User: What is the target, and where does the binder sit on it?

Target sequence: MADSVPTAAVVTAWDVLERLCREAVLARGLGWQPADVASLGRALVACGLPTGSAAVLTRLRGLRDRAQHLSNGVTPGAARDVIDACLALAREIETLRGG

Starting binder: GEEEEEEEIARLRREIAPLINEFHRKRLAEIDRSPSFGPEERAERRRAADRLHRLSLSELNTMSAAELRDLKRLYEEALAA

Computed backbone of the complex, before any changes:
Amino acid sequence: MADSVPTAAVVTAWDVLERLCREAVLARGLGWQPADVASLGRALVACGLPTGSAAVLTRLRGLRDRAQHLSNGVTPGAARDVIDACLALAREIETLRGG
Amino acid sequence: GEEEEEEEIARLRREIAPLINEFHRKRLAEIDRSPSFGPEERAERRRAADRLHRLSLSELNTMSAAELRDLKRLYEEALAA
Repeated sequence: MADSVPTAAVVTAWDVLERLCREAVLARGLGWQPADVASLGRALVACGLPTGSAAVLTRLRGLRDRAQHLSNGVTPGAARDVIDACLALAREIETLRGG
Repeated sequence: GEEEEEEEIARLRREIAPLINEFHRKRLAEIDRSPSFGPEERAERRRAADRLHRLSLSELNTMSAAELRDLKRLYEEALAA
């Protein structure tokens, strides 16, 4: 199986998560600096996200970036771990929106 | 040079591993005390945190010095909050 499939899955999971984060922040009338995930995390904390969850968001962005730039790609196991963490955080972000 | 960079990488790994462990401990406590999670949701979040913890420790072995410096800053900021 091609190594690019696990990387693509990680990128897709991150993109879904980021979109949900942006939507939650915008729904509350807050902004963030483009391309600055830490500022997005701070905006989410202002919306009620725990600081630990905001730090995980920044970490997951780093793991996505690393997956895109590694010549050997990401192992299927590592990809699953990143994706699981993205999904768990996405569900937490959805509780901010649904309130 | 190369020798200095290798020493920096080794030092950063030693400094960051405890930060990852402390962050993980605090994260589990935060999940456990959250009133928003039922028992099953809490267990799911703990499992995701455990997987990310394992991955974070494993990834230290393959990171460049620049990546390690950024990672250290992330955990230091997270623990200071």

Expert: The target is a DUF4145 domain-containing protein from Streptomyces. Its site is mostly helical, with small and hydrophobic residues such as G52, A55, V56 and L63 alongside charged ones, including R59, R66, D81, D84, R91 and E92. The 81-residue minibinder reaches it with all three of its helices. Every structure and outcome here is computed rather than measured, so real binding may differ.

User: Does binding get worse or better with the binder replacement E30→M?

Expert: Much worse, by prediction. E30, in helix 1, rests against target P50 and hydrogen-bonds to the backbone of target G52. Methionine cannot offer the same polar interaction, which may be why this candidate has no reliable placement on the target. The starting design remains the parent, the best design so far and the one we build on.

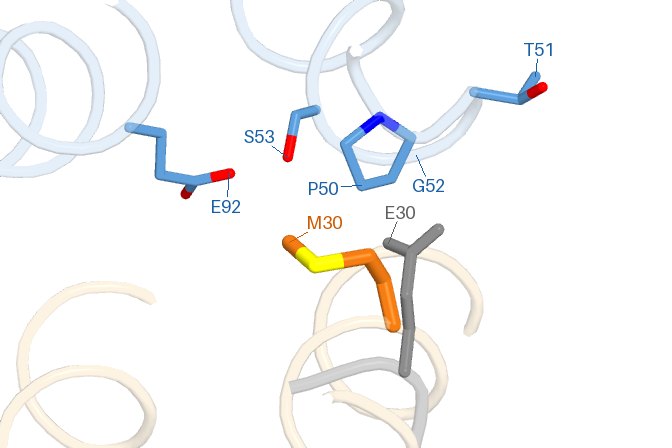
E30→M beside target P50, G52 and S53, with the old side chain in gray, the new one in orange and target residues in blue. Throughout, dashed lines are the polar contacts of just the one model drawn; the text goes by what most predictions agree on, which may be fewer bonds.

User: Is S36→R bad news for binding?

Expert: No, it's good news in the prediction. S36, in a binder loop, makes no lasting contact, whereas the longer arginine hydrogen-bonds to the backbone of target T95. Neighboring binder F37 also settles against target E92, so the gain plausibly comes from engaging this loop. This candidate becomes the parent.

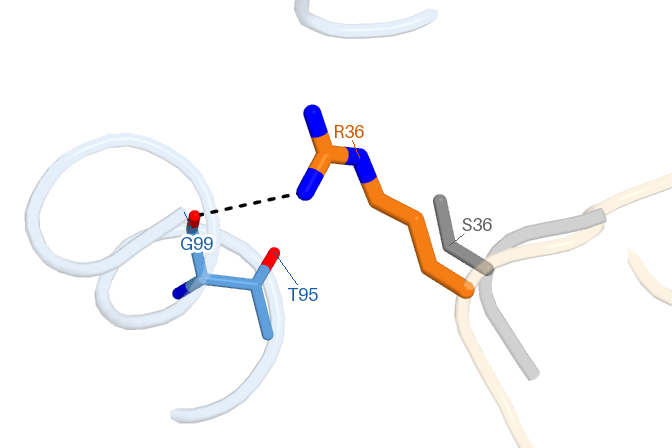
S36→R with target T95 and G99.

User: What is the net effect of giving the parent R51→Y?

Expert: A large net loss in predicted binding. Binder R51, in helix 2, lies near the like-charged target R80, but it also touches target D81 and forms a salt bridge with D84. With tyrosine, the binding mode becomes uncertain. That acidic pair seems to favor a positive partner, so R51 stays.

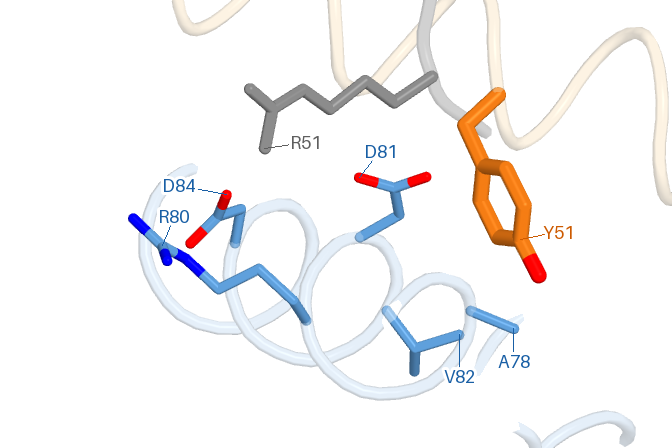
R51→Y near target R80, D81 and D84.

User: True or false: L52→V strengthens binding.

Expert: False; modelled binding gets far weaker. In the parent, L52 of helix 2 nestles against target L60, while the valine candidate cannot be docked convincingly. Valine is still hydrophobic, but it is shorter and less suited to a helix, and either could matter. Leucine is kept.

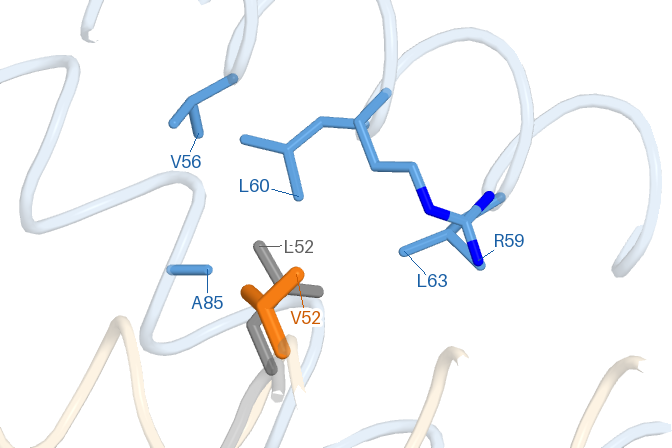
L52→V among target V56, L60 and L63.

User: What do E30→L and R36→S together do to the strength of the complex?

Expert: They are predicted to weaken it greatly, and neither is kept. They remove the side chains that hydrogen-bond to the target backbone at G52 and T95, and no dependable arrangement emerges. The blame cannot be divided, though the result fits the earlier suggestion that a hydrophobic residue suits binder position 30 poorly.

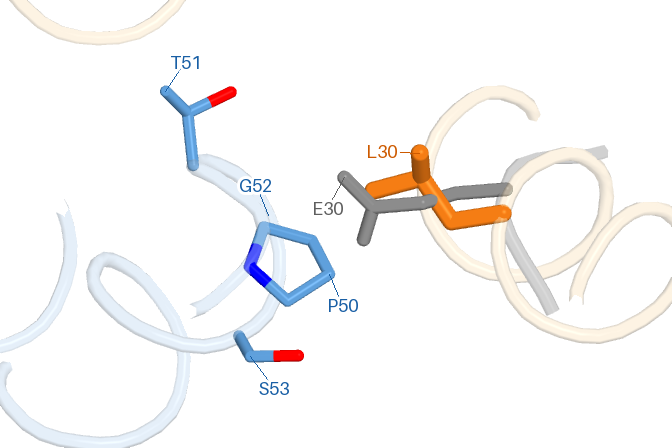
E30→L, with the candidate laid onto the parent's pose, beside target P50, T51, G52 and S53.

User: Pick the word for binding with E44→F plus Y75→K: stronger or weaker?

Expert: Weaker, by a wide computed margin. Binder E44, in helix 2, forms a salt bridge with target R91, and binder Y75, in helix 3, hydrogen-bonds to target R59. Phenylalanine removes a complementary charge, and lysine may bring a repelling one. The candidate's placement is unresolved and neither replacement is tested alone, so both are suspects. The parent stands.

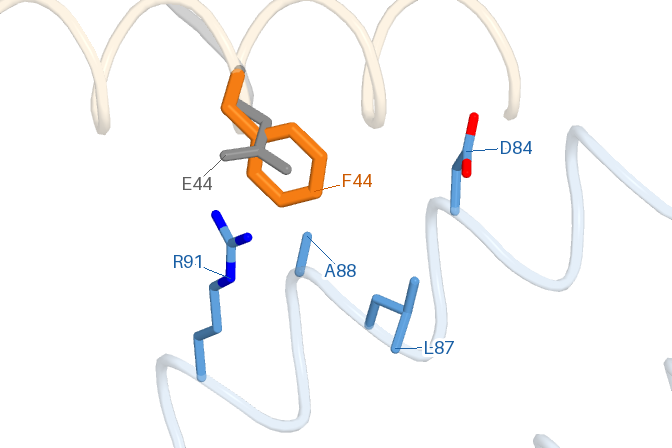
E44→F near target D84, L87, A88 and R91.

User: Does binding get worse or better with L71→F?

Expert: Far worse, the prediction says, so L71 stays. Both side chains lie against target R59 from helix 3. Elsewhere, binder S56 gains a hydrogen bond to that arginine, and binder E41 loses a salt bridge to target R91. The bulkier ring may shift the binder, but these contacts don't readily explain so large a drop.

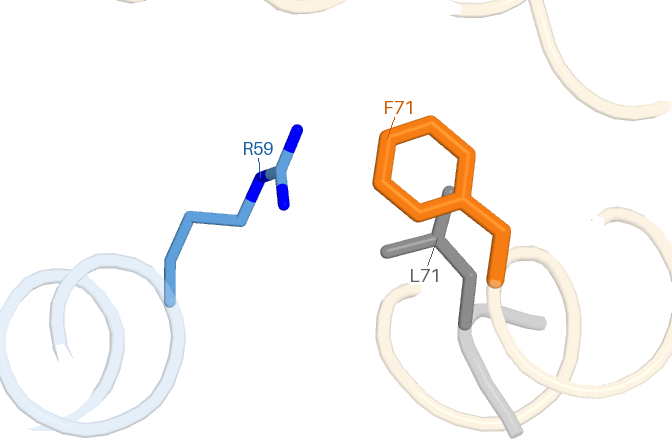
L71→F beside target R59.

User: Is the pair R27→Y and R45→Q bad news?

Expert: No, it's good news for expected binding, and this is the new parent. In helix 1, Y27 gives up arginine's hydrogen bond to target S53 and salt bridge to E92, but covers target G52 as well as S53 and V56. In helix 2, Q45 still touches target A88 and hydrogen-bonds to its backbone. It too loses a salt bridge to target E92, while removing a positive charge from beside target R91.

Binder F23, L52 and L74 also gain packing on target G52, V56 and R59, respectively. Closer packing and less repulsion may outweigh the lost bridges, though neither replacement can be credited alone.

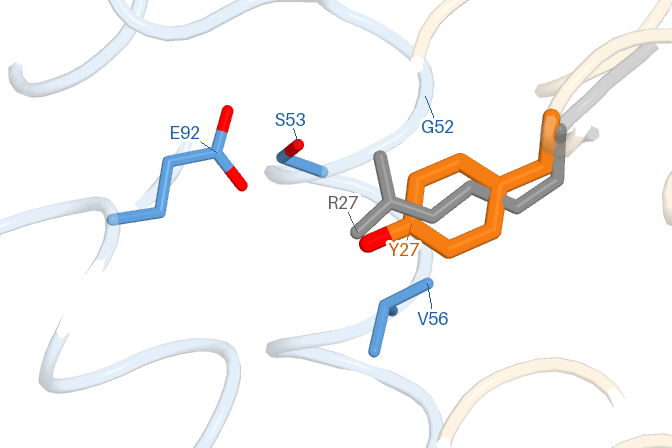
R27→Y with target G52, S53, V56 and E92.

User: What is the net effect of E41→M on this parent?

Expert: Essentially none is predicted. Binder E41, in helix 2, has no consistent partner in this parent, and methionine leans on target R91. Binder E30 gains hydrogen bonds to target T51 and binder F37 reaches target T95, while binder Y27 slips off target S53. Added contacts need not mean a better design, and E41 is retained.

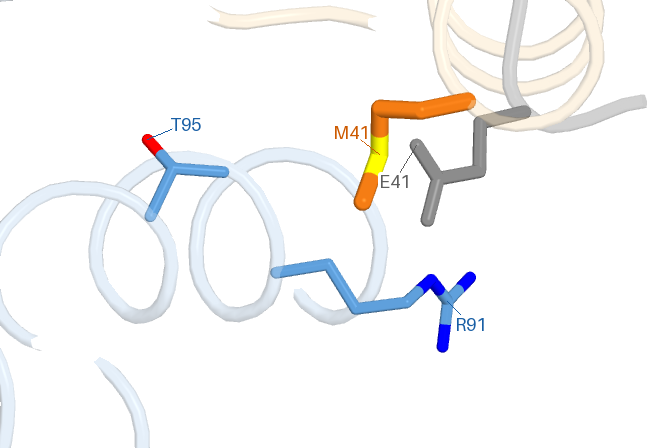
E41→M near target R91 and T95.

User: True or false: R36→N with M63→D strengthens binding.

Expert: False; binding is expected to weaken, so both loop replacements are dropped. Binder N36 touches target T95, as R36 does in this parent. Binder M63 only grazes target R66, and aspartate forms no stable contact despite its opposite charge. Binder T62 loses its hydrogen bond to R66, which may contribute, although binder Y27 and E30 gain hydrogen bonds to target E92 and T51. Either replacement could be responsible.

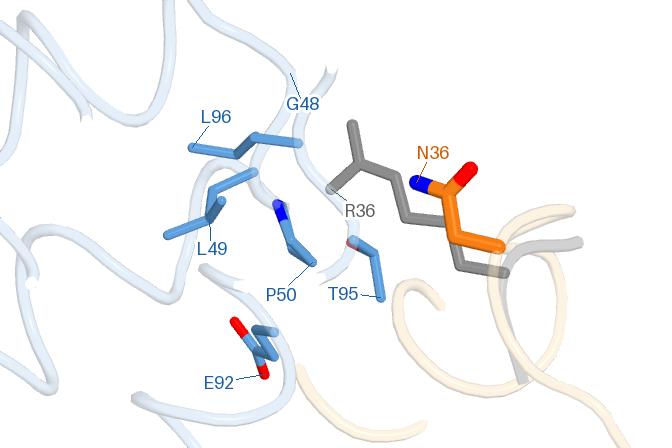
R36→N near target P50, E92, T95 and L96.

User: What does E67→A do to the strength of the complex?

Expert: Nothing notable, as modelled. Alanine removes the salt bridge from binder helix 3 to target R66, while binder E59 picks up contact with target L63. That bridge appears dispensable, perhaps because E59 can also pair with R66. The parent is unchanged.

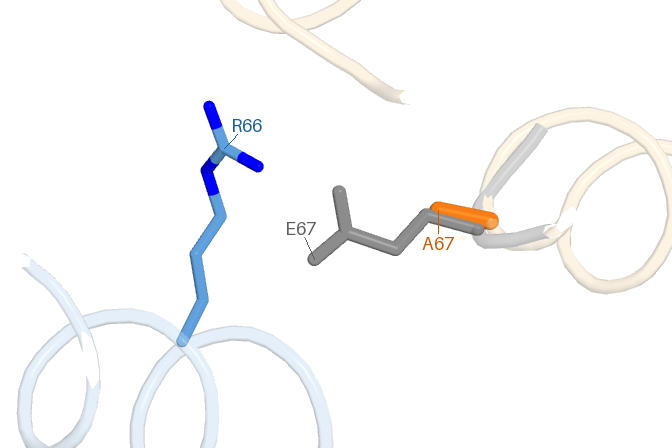
E67→A beside target R66.

User: Stronger or weaker with F37→Y?

Expert: Neither; predicted binding is about equal. The binder's loop ring still rests on target E92, and the new hydroxyl hydrogen-bonds to it. Binder E30 gains contacts with target T51, while binder Y27 loses touch with target S53. The added bond may merely repay the cost of displacing water. F37 stays.

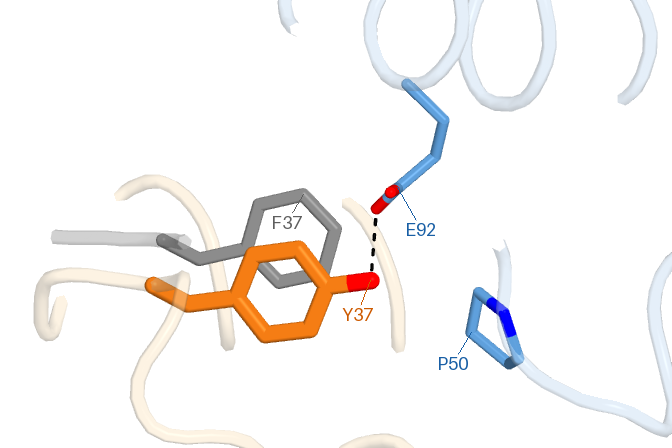
F37→Y with target P50 and E92.

User: Does binding get worse or better with E67→R?

Expert: Worse, according to the prediction, so E67 remains. The salt bridge to target R66 disappears, and arginine finds no regular partner. Farther away, binder Y27 trades contact with target S53 for a hydrogen bond to E92, and binder E30 bonds to target T51. Since alanine loses the same bridge harmlessly, the likelier problem is placing a positive charge near R66.

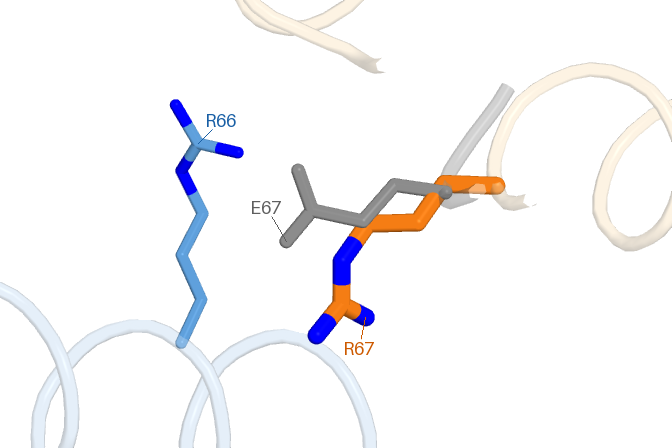
E67→R beside target R66.

User: Is S34→N bad news for binding?

Expert: No, the computed result is good news. S34, in the binder loop, has no persistent contact, whereas asparagine hydrogen-bonds to target E92. Binder E30 also gains packing against target G52. The slightly longer amide probably brings a hydrogen-bond donor within reach of the acid. This candidate becomes the parent.

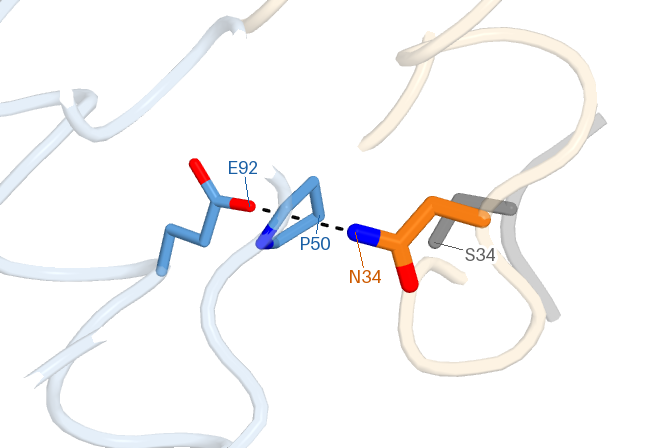
S34→N with target P50 and E92.

User: What is the net effect of E59→D?

Expert: No net change in expected binding. Binder E59, in helix 2, both lies against target R66 and forms a salt bridge with it. The shorter aspartate loses the packing but bridges to target R59 as well as R66. Either acid seems to serve, and the parent keeps E59.

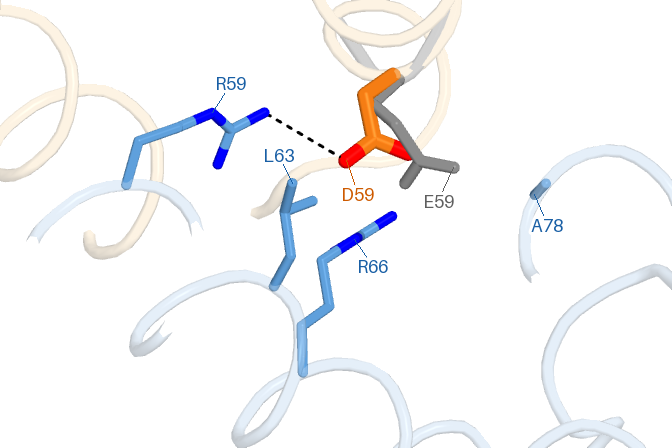
E59→D among target R59, L63 and R66.

User: True or false: Q45→L strengthens binding.

Expert: False; predicted binding falls sharply, and Q45 stays. Leucine still touches target A88 but cannot make the hydrogen bond to its backbone that both arginine and glutamine supply. Binder E30 also loses packing on target G52 and hydrogen bonds to S53. New contacts from binder Y27 to target S53 and binder E44 to target R91 apparently don't compensate. The A88 bond may help hold the binder in position.

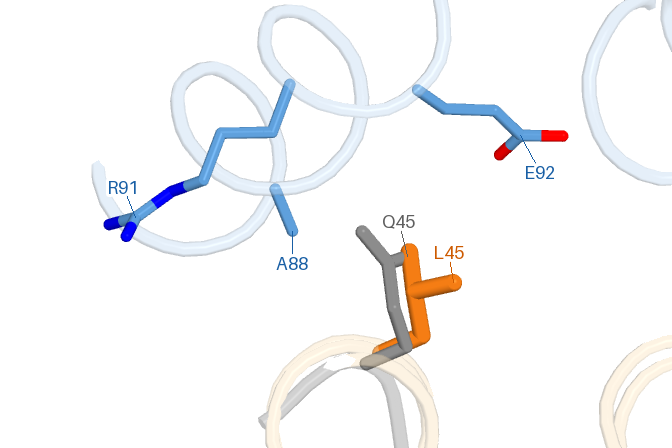
Q45→L near target A88, R91 and E92.

User: Which design comes out best overall?

Expert: The one carrying R27→Y, S34→N, S36→R and R45→Q. It is predicted to bind far better than the start, with a confidently modelled interface.

Its sequence: GEEEEEEEIARLRREIAPLINEFHRKYLAEIDRNPRFGPEERAEQRRAADRLHRLSLSELNTMSAAELRDLKRLYEEALAA

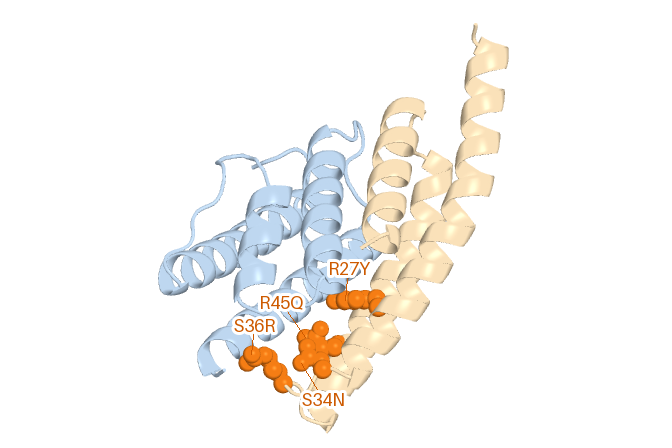
The whole complex, with the target in pale blue, the binder in pale orange and the side chains that differ from the start as orange spheres.

User: What does this target want from a binder?

Expert: The predictions favor close packing supported by well-placed polar groups. Binder aromatics F23 and Y27 cover the target around G52 and V56, while binder leucines 52, 55, 71 and 74 meet target V56, L63 and R59.

They also favor side chains that hydrogen-bond to the target's backbone: glutamate at binder position 30 for G52 and S53, and a donor such as glutamine at 45 for A88. In the binder loop, N34, R36 and an aromatic at 37 engage target E92 and T95. Matching charges include binder R51 facing target D81 and D84, and an acid at binder position 59 facing target R66.

On the binder, the predictions argue against hydrophobic replacements at 30 or 45, tyrosine at 51, shrinking L52 to valine, enlarging L71 to phenylalanine, and a positive charge at 67. E44→F with Y75→K, and R36→N with M63→D, are disfavored as pairs, with their separate effects unknown.